Student: How can a binder cover exposed tryptophans on a set of strands while also satisfying the backbone and charged groups around them? That is the problem posed by this site on a PARP-type domain-containing protein from a Candidatus Rokubacteria bacterium.

The target is: MDEDVARQLIHQKLHEGRLPRSRAVDIWVAPGDGQVCDGCGTAIARKQQIVWGIATRDRTSLQFHEDCFQIWDAERLVLAPREPDGGKSPA

The starting nanobody is: EVQLVESGGGLVQPGGSLRLSCAASGRTSGTKILGWFRQAPGKGRELVASIRVSTDDTYYPDSVEGRFTISRDNAKRMVYLQMNSLRAEDTAVYYCAALVKQSGGGTDDYWGQGTQVTVSS

Here is the predicted structure of the unmutated complex.
Amino acid sequence: MDEDVARQLIHQKLHEGRLPRSRAVDIWVAPGDGQVCDGCGTAIARKQQIVWGIATRDRTSLQFHEDCFQIWDAERLVLAPREPDGGKSPA
Amino acid sequence: EVQLVESGGGLVQPGGSLRLSCAASGRTSGTKILGWFRQAPGKGRELVASIRVSTDDTYYPDSVEGRFTISRDNAKRMVYLQMNSLRAEDTAVYYCAALVKQSGGGTDDYWGQGTQVTVSS
Repeated sequence: MDEDVARQLIHQKLHEGRLPRSRAVDIWVAPGDGQVCDGCGTAIARKQQIVWGIATRDRTSLQFHEDCFQIWDAERLVLAPREPDGGKSPA
Repeated sequence: EVQLVESGGGLVQPGGSLRLSCAASGRTSGTKILGWFRQAPGKGRELVASIRVSTDDTYYPDSVEGRFTISRDNAKRMVYLQMNSLRAEDTAVYYCAALVKQSGGGTDDYWGQGTQVTVSS
């Protein structure tokens, strides 16, 4: 997936509340095995890395291509300001 | 529920080697990825090795690649971490961990108690 296209999809999902805005912790990286990336929606192949984590606020599990994880992690911080105890519900 | 018990930690000189072991027991079906994390004082836990159970394909971050090797013995339900060319910055508590797909759809992580590795002159 082209990085610019993945960035647009992830930004849209964050704006629509389809991806969490809290950070992920205890992050795993491993070879992929055909899992679907939560960012760009395409498969994570065996030649690629899967990044898995749990978003801290809602314990939503997330899985991404390595690049998509980095995009998500950066983009979640640049959205509109949130309340001190967390962001708005996804919508 | 998966139980994980680490062993093999200790004091070792810089440049030395150490092998950590992790015994897995309990309900181990559904385990997809096994790994080793470490945590130095005041820091978050960081992954140092993982292995995908279905393929035995492995991953290492740059900080340990070429020095650390994860392996497993499925018959004994053991996971190992061979650590070579140890450096002072490798000093940490090392945790064995598992990612397990639950019946009903979720994925959960399970953790051992940790074993201390100290690299010191």

Tutor: All structures and binding effects here are predicted by computation, not measured. Numbering runs sequentially along each chain, without an antibody scheme. Substitutions are always in the binder, and each mutant is built on and compared with the reference, the best design so far.

Student: What does L34R+G35R+S50Y+S54R do?

Tutor: Predicted binding is far weaker, with no reliable pose. In the reference, Ser50 hydrogen-bonds to the target's Val29 backbone and Ser54 to its Asp33. Bulky replacements may disrupt both bonds.

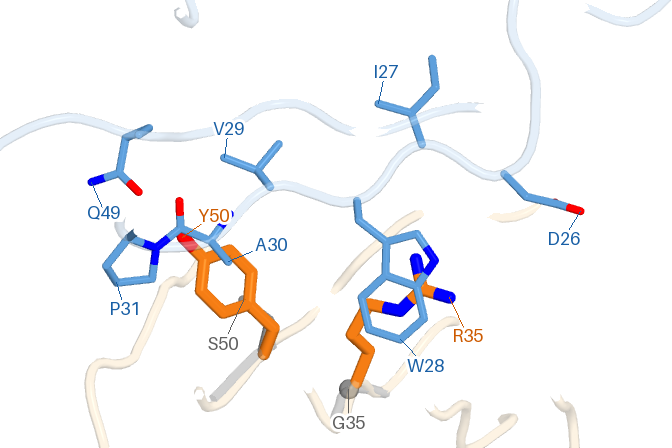
S50Y and G35R are overlaid on the reference pose near target Trp28 and Val29, with old side chains gray, new ones orange and target residues blue. Each close-up shows one of several predicted models, with close polar atoms joined by dashes; the text follows the consensus of the predictions, so the two can differ.

Student: And L34F+T55G+T58V+L99Y?

Tutor: A large predicted loss, with uncertain docking. Leu99 normally rests against target Trp28 and Trp52, and Thr55 against target Arg46; disturbing either could contribute.

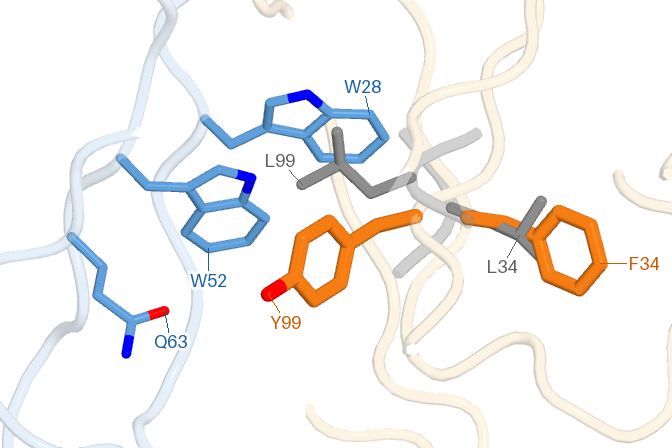
L99Y and L34F appear with target Trp28 and Trp52.

Student: What about G35K+D109N?

Tutor: It is predicted to bind much worse, and no dependable pose emerges. Asparagine removes a like charge near target Asp26, but lysine may not fit where Gly35 grazes target Trp28.

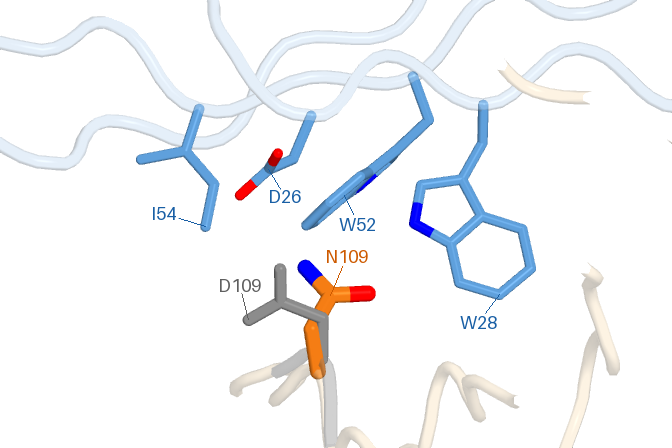
D109N is overlaid near target Asp26 and Trp28.

Student: How does I33A+T107L+D108I+D109T fare?

Tutor: Predicted binding is weaker, and the pose changes. Ala33 keeps target Trp28 but loses Ala30, while Leu107 gives up threonine's contact with target Trp52. Thr109 reaches the target's Trp28 and Val29 backbone, apparently without compensating.

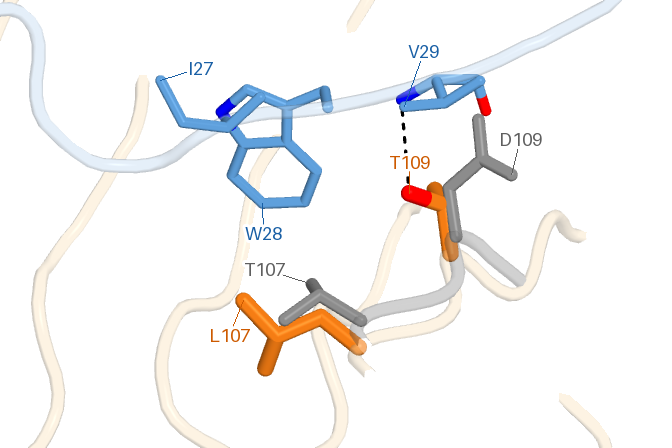
D109T and T107L appear in the new pose near target Trp28 and Val29.

Student: And G35E+D57E+Y59H+D109G?

Tutor: It is predicted to diminish binding greatly, leaving the pose unresolved. Asp57's salt bridge to target Arg46 and Tyr59's packing against target Val29 and Gln49 are both at risk.

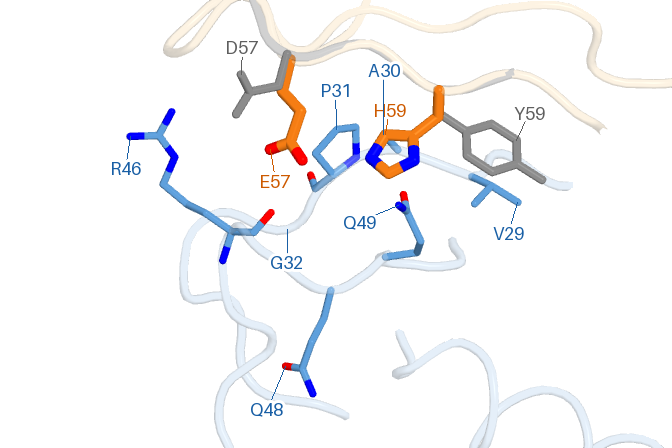
Y59H and D57E are overlaid near target Arg46 and Gln49.

Student: What happens with I33F+S50V?

Tutor: Predicted binding is much weaker, with no settled placement. Phenylalanine may crowd Ile33's place against target Trp28 and Ala30, and valine lacks Ser50's hydrogen-bonding hydroxyl.

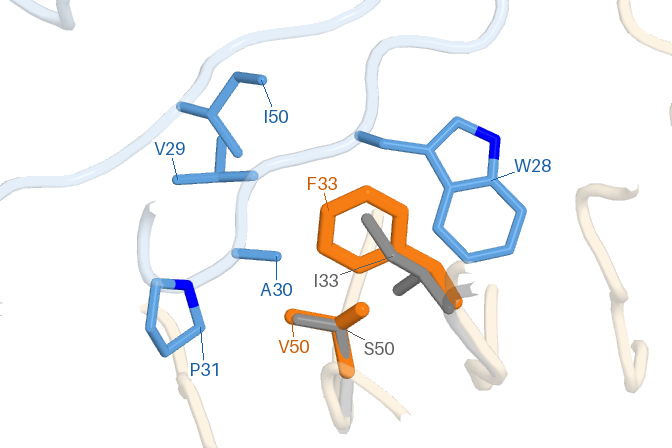
I33F and S50V are overlaid near target Trp28, Val29 and Ala30.

Student: And L34Y+S54D+Y59N+D109S?

Tutor: A large predicted loss. The binder docks differently, with Asn59 hydrogen-bonding to target Asp26. Asp54 loses serine's bond to target Asp33, plausibly because the two acids repel.

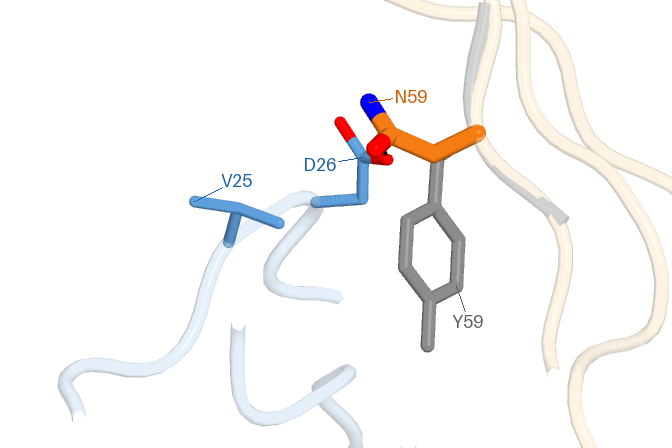
Y59N appears in the new pose near target Val25 and Asp26.

Student: What of G35D+T55A+D57E+D109S?

Tutor: The set is predicted to be very harmful, and its pose is unclear. Thr55 and Asp57 both meet target Arg46 in the reference; glutamate keeps the charge but perhaps not the geometry.

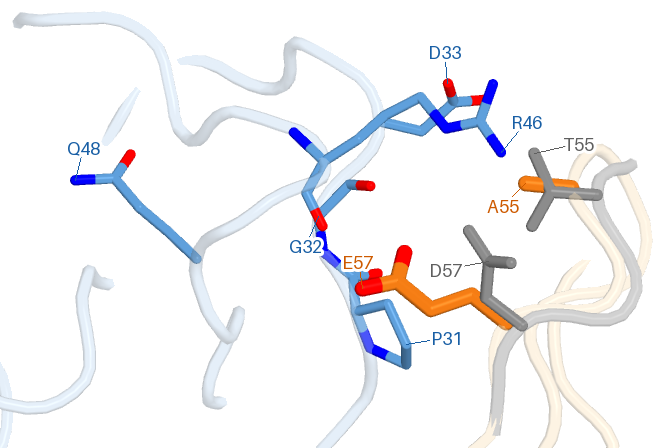
D57E and T55A are overlaid near target Pro31 and Arg46.

Student: And I33M+G35P+R52N+D57L?

Tutor: It is predicted to bind far worse, without a trustworthy pose. Leucine cannot make Asp57's salt bridge, and proline may distort the binder's strand.

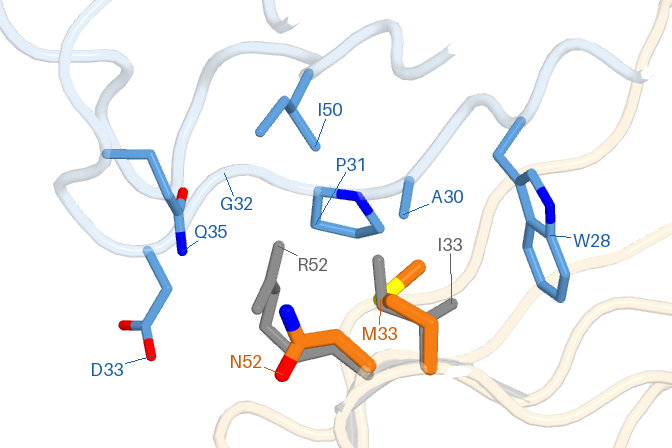
R52N and I33M are overlaid near target Trp28, Pro31 and Asp33.

Student: What does R52V+G106R do?

Tutor: It is predicted to boost binding and becomes the reference. Arg52's hydrogen bond to the target's Pro31 backbone and contact with its Asp33 give way to valine lying against that proline's nonpolar ring. Arg106 makes no lasting contact, so the contacts don't clearly explain the gain.

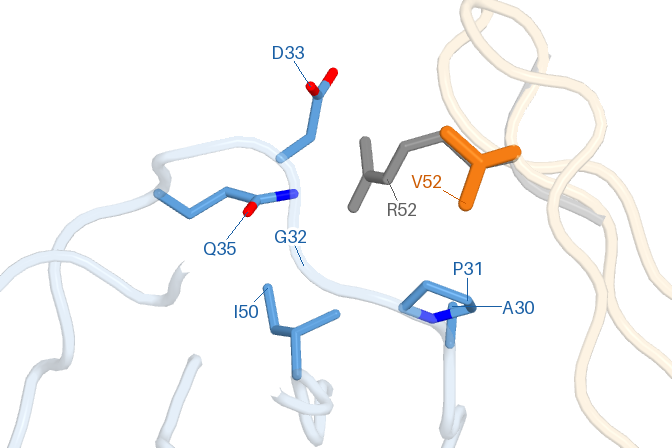
R52V appears with target Pro31 and Asp33.

Student: And K32I+I33V+T107V+D109T?

Tutor: Predicted binding is stronger, and all four join the reference. Unlike lysine, Ile32 lies against target Trp52. Val33 keeps target Trp28 and trades Ala30 for Trp52, while Val107 stays on that ring and adds a backbone hydrogen bond to target Ser61. Thr109 removes the like charge near target Asp26 and hydrogen-bonds to target Trp28.

Elsewhere, binder Tyr59 gains target Ala30, but Val52 leaves target Pro31, and target Asp26 loses its contact with binder Phe37 and salt bridge with binder Arg45. Better tryptophan coverage and less repulsion may outweigh these losses.

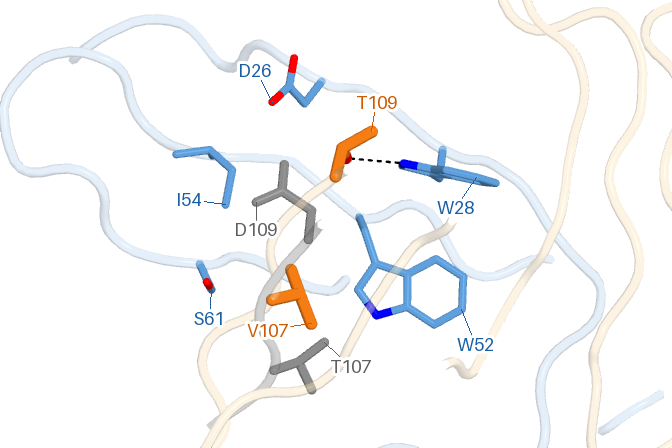
D109T and T107V appear with target Asp26, Trp28, Trp52 and Ser61.

Student: How about V33W+S54K+D57E+R106H?

Tutor: A large predicted loss, with no convincing pose. Tryptophan may be too big for Val33's place against the target's tryptophans, and the polar partners of target Asp33 and Arg46 change too.

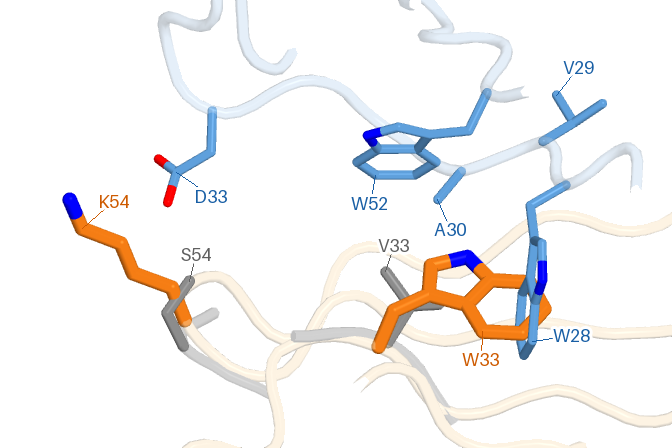
V33W and S54K are overlaid near target Trp28, Asp33 and Trp52.

Student: And L34F+G35R+S50T+Y59E?

Tutor: Predicted binding is far weaker and the docking uncertain. Threonine keeps a hydroxyl, but glutamate probably substitutes poorly for Tyr59's ring over target Val29 and Ala30, and Arg35 may crowd target Trp28.

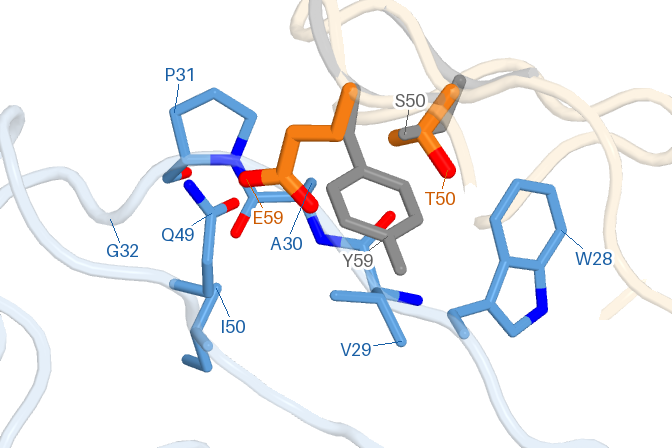
Y59E and S50T are overlaid near target Val29, Ala30 and Gln49.

Student: What about G35S+S50E+Y59I+L99Q?

Tutor: It is predicted to bind much worse, with no reliable arrangement. Glutamate cannot donate a hydrogen bond as Ser50 can, and polar glutamine may suit the target's tryptophans less than Leu99 does.

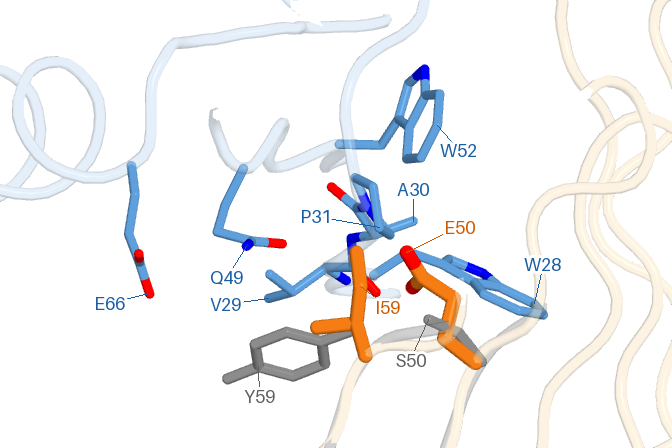
Y59I and S50E are overlaid near target Val29 and Gln49.

Student: And T55M+L99W?

Tutor: The pair is predicted to diminish binding. Both positions keep their partners, with Met55 adding target Asp33 and Trp99 adding target Ile54, and Thr109 gains a hydrogen bond to target Asp26. However, Val107 loses target Trp52 and Ser61, perhaps displaced by the larger ring.

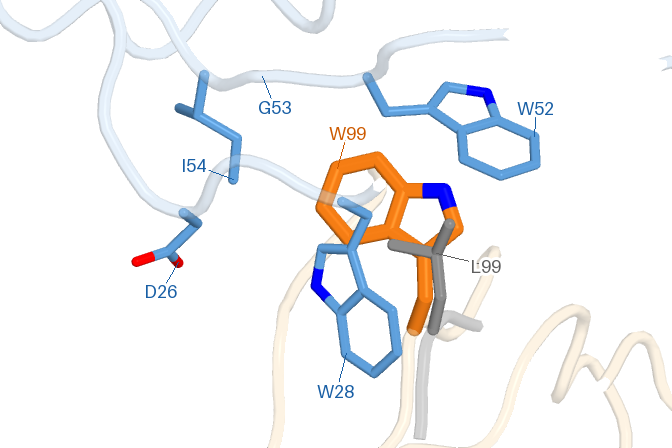
L99W appears with target Trp28, Trp52 and Ile54.

Student: What does Y59W+A97F+R106Y+T109L do?

Tutor: It is predicted to be very harmful, leaving the pose undetermined. Phenylalanine may overfill Ala97's space against target Trp28, and leucine lacks Thr109's hydroxyl.

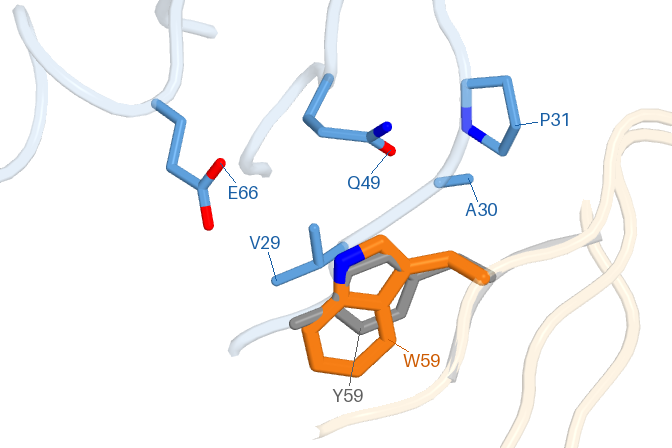
Y59W is overlaid near target Val29, Gln49 and Glu66.

Student: And T58I+Y59F+A97F+V107Q?

Tutor: Predicted binding is much weaker, again without a dependable pose. Crowding at position 97 is possible, but Tyr59 also loses its hydroxyl, and a polar side chain replaces Val107 beside target Trp52.

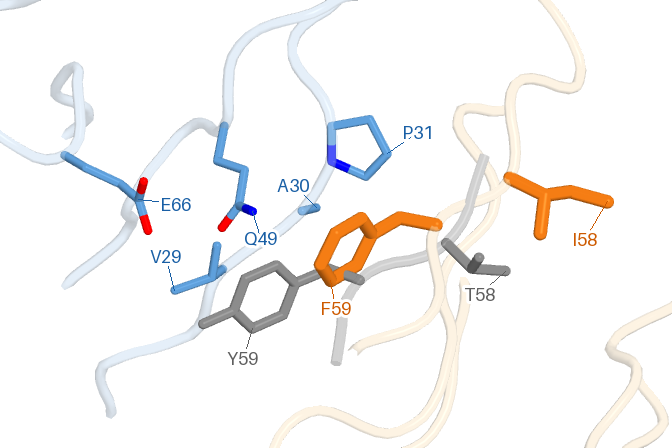
Y59F and T58I appear with target Val29, Pro31 and Gln49.

Student: Which design is best overall?

Tutor: The one carrying K32I+I33V+R52V+G106R+T107V+D109T, which is predicted to bind far better than the start and has a confidently modelled interface.

Its sequence is: EVQLVESGGGLVQPGGSLRLSCAASGRTSGTIVLGWFRQAPGKGRELVASIVVSTDDTYYPDSVEGRFTISRDNAKRMVYLQMNSLRAEDTAVYYCAALVKQSGGRVDTYWGQGTQVTVSS

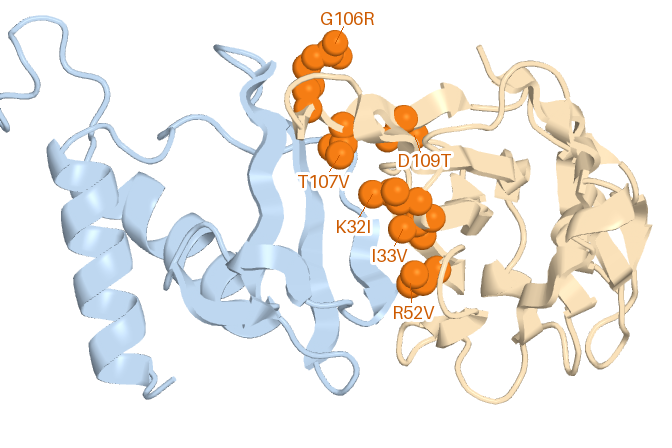
The whole complex shows the target in pale blue, the binder in pale orange and the substituted side chains as orange spheres.

Student: So what does this target want from a binder?

Tutor: The predictions favor aliphatic side chains around target Trp28 and Trp52: binder Ile32, Val33, Ala97, Leu99 and Val107, supported by framework Phe37 and Leu47. Neutral Thr109 suits the spot beside target Asp26 in this combination, though it also appears in a mutant with weaker predicted binding.

They also favor keeping binder Ser50 for the target's Val29 backbone, Ser54 for its Asp33, Asp57 for its Arg46, and Tyr59 over its Val29, Ala30 and Gln49.

They disfavor mutants that replace binder Gly35, disturb those polar partners, or put aromatic rings at positions 33, 97 or 99. Because every mutant changes several residues, each of these single-position preferences remains an inference.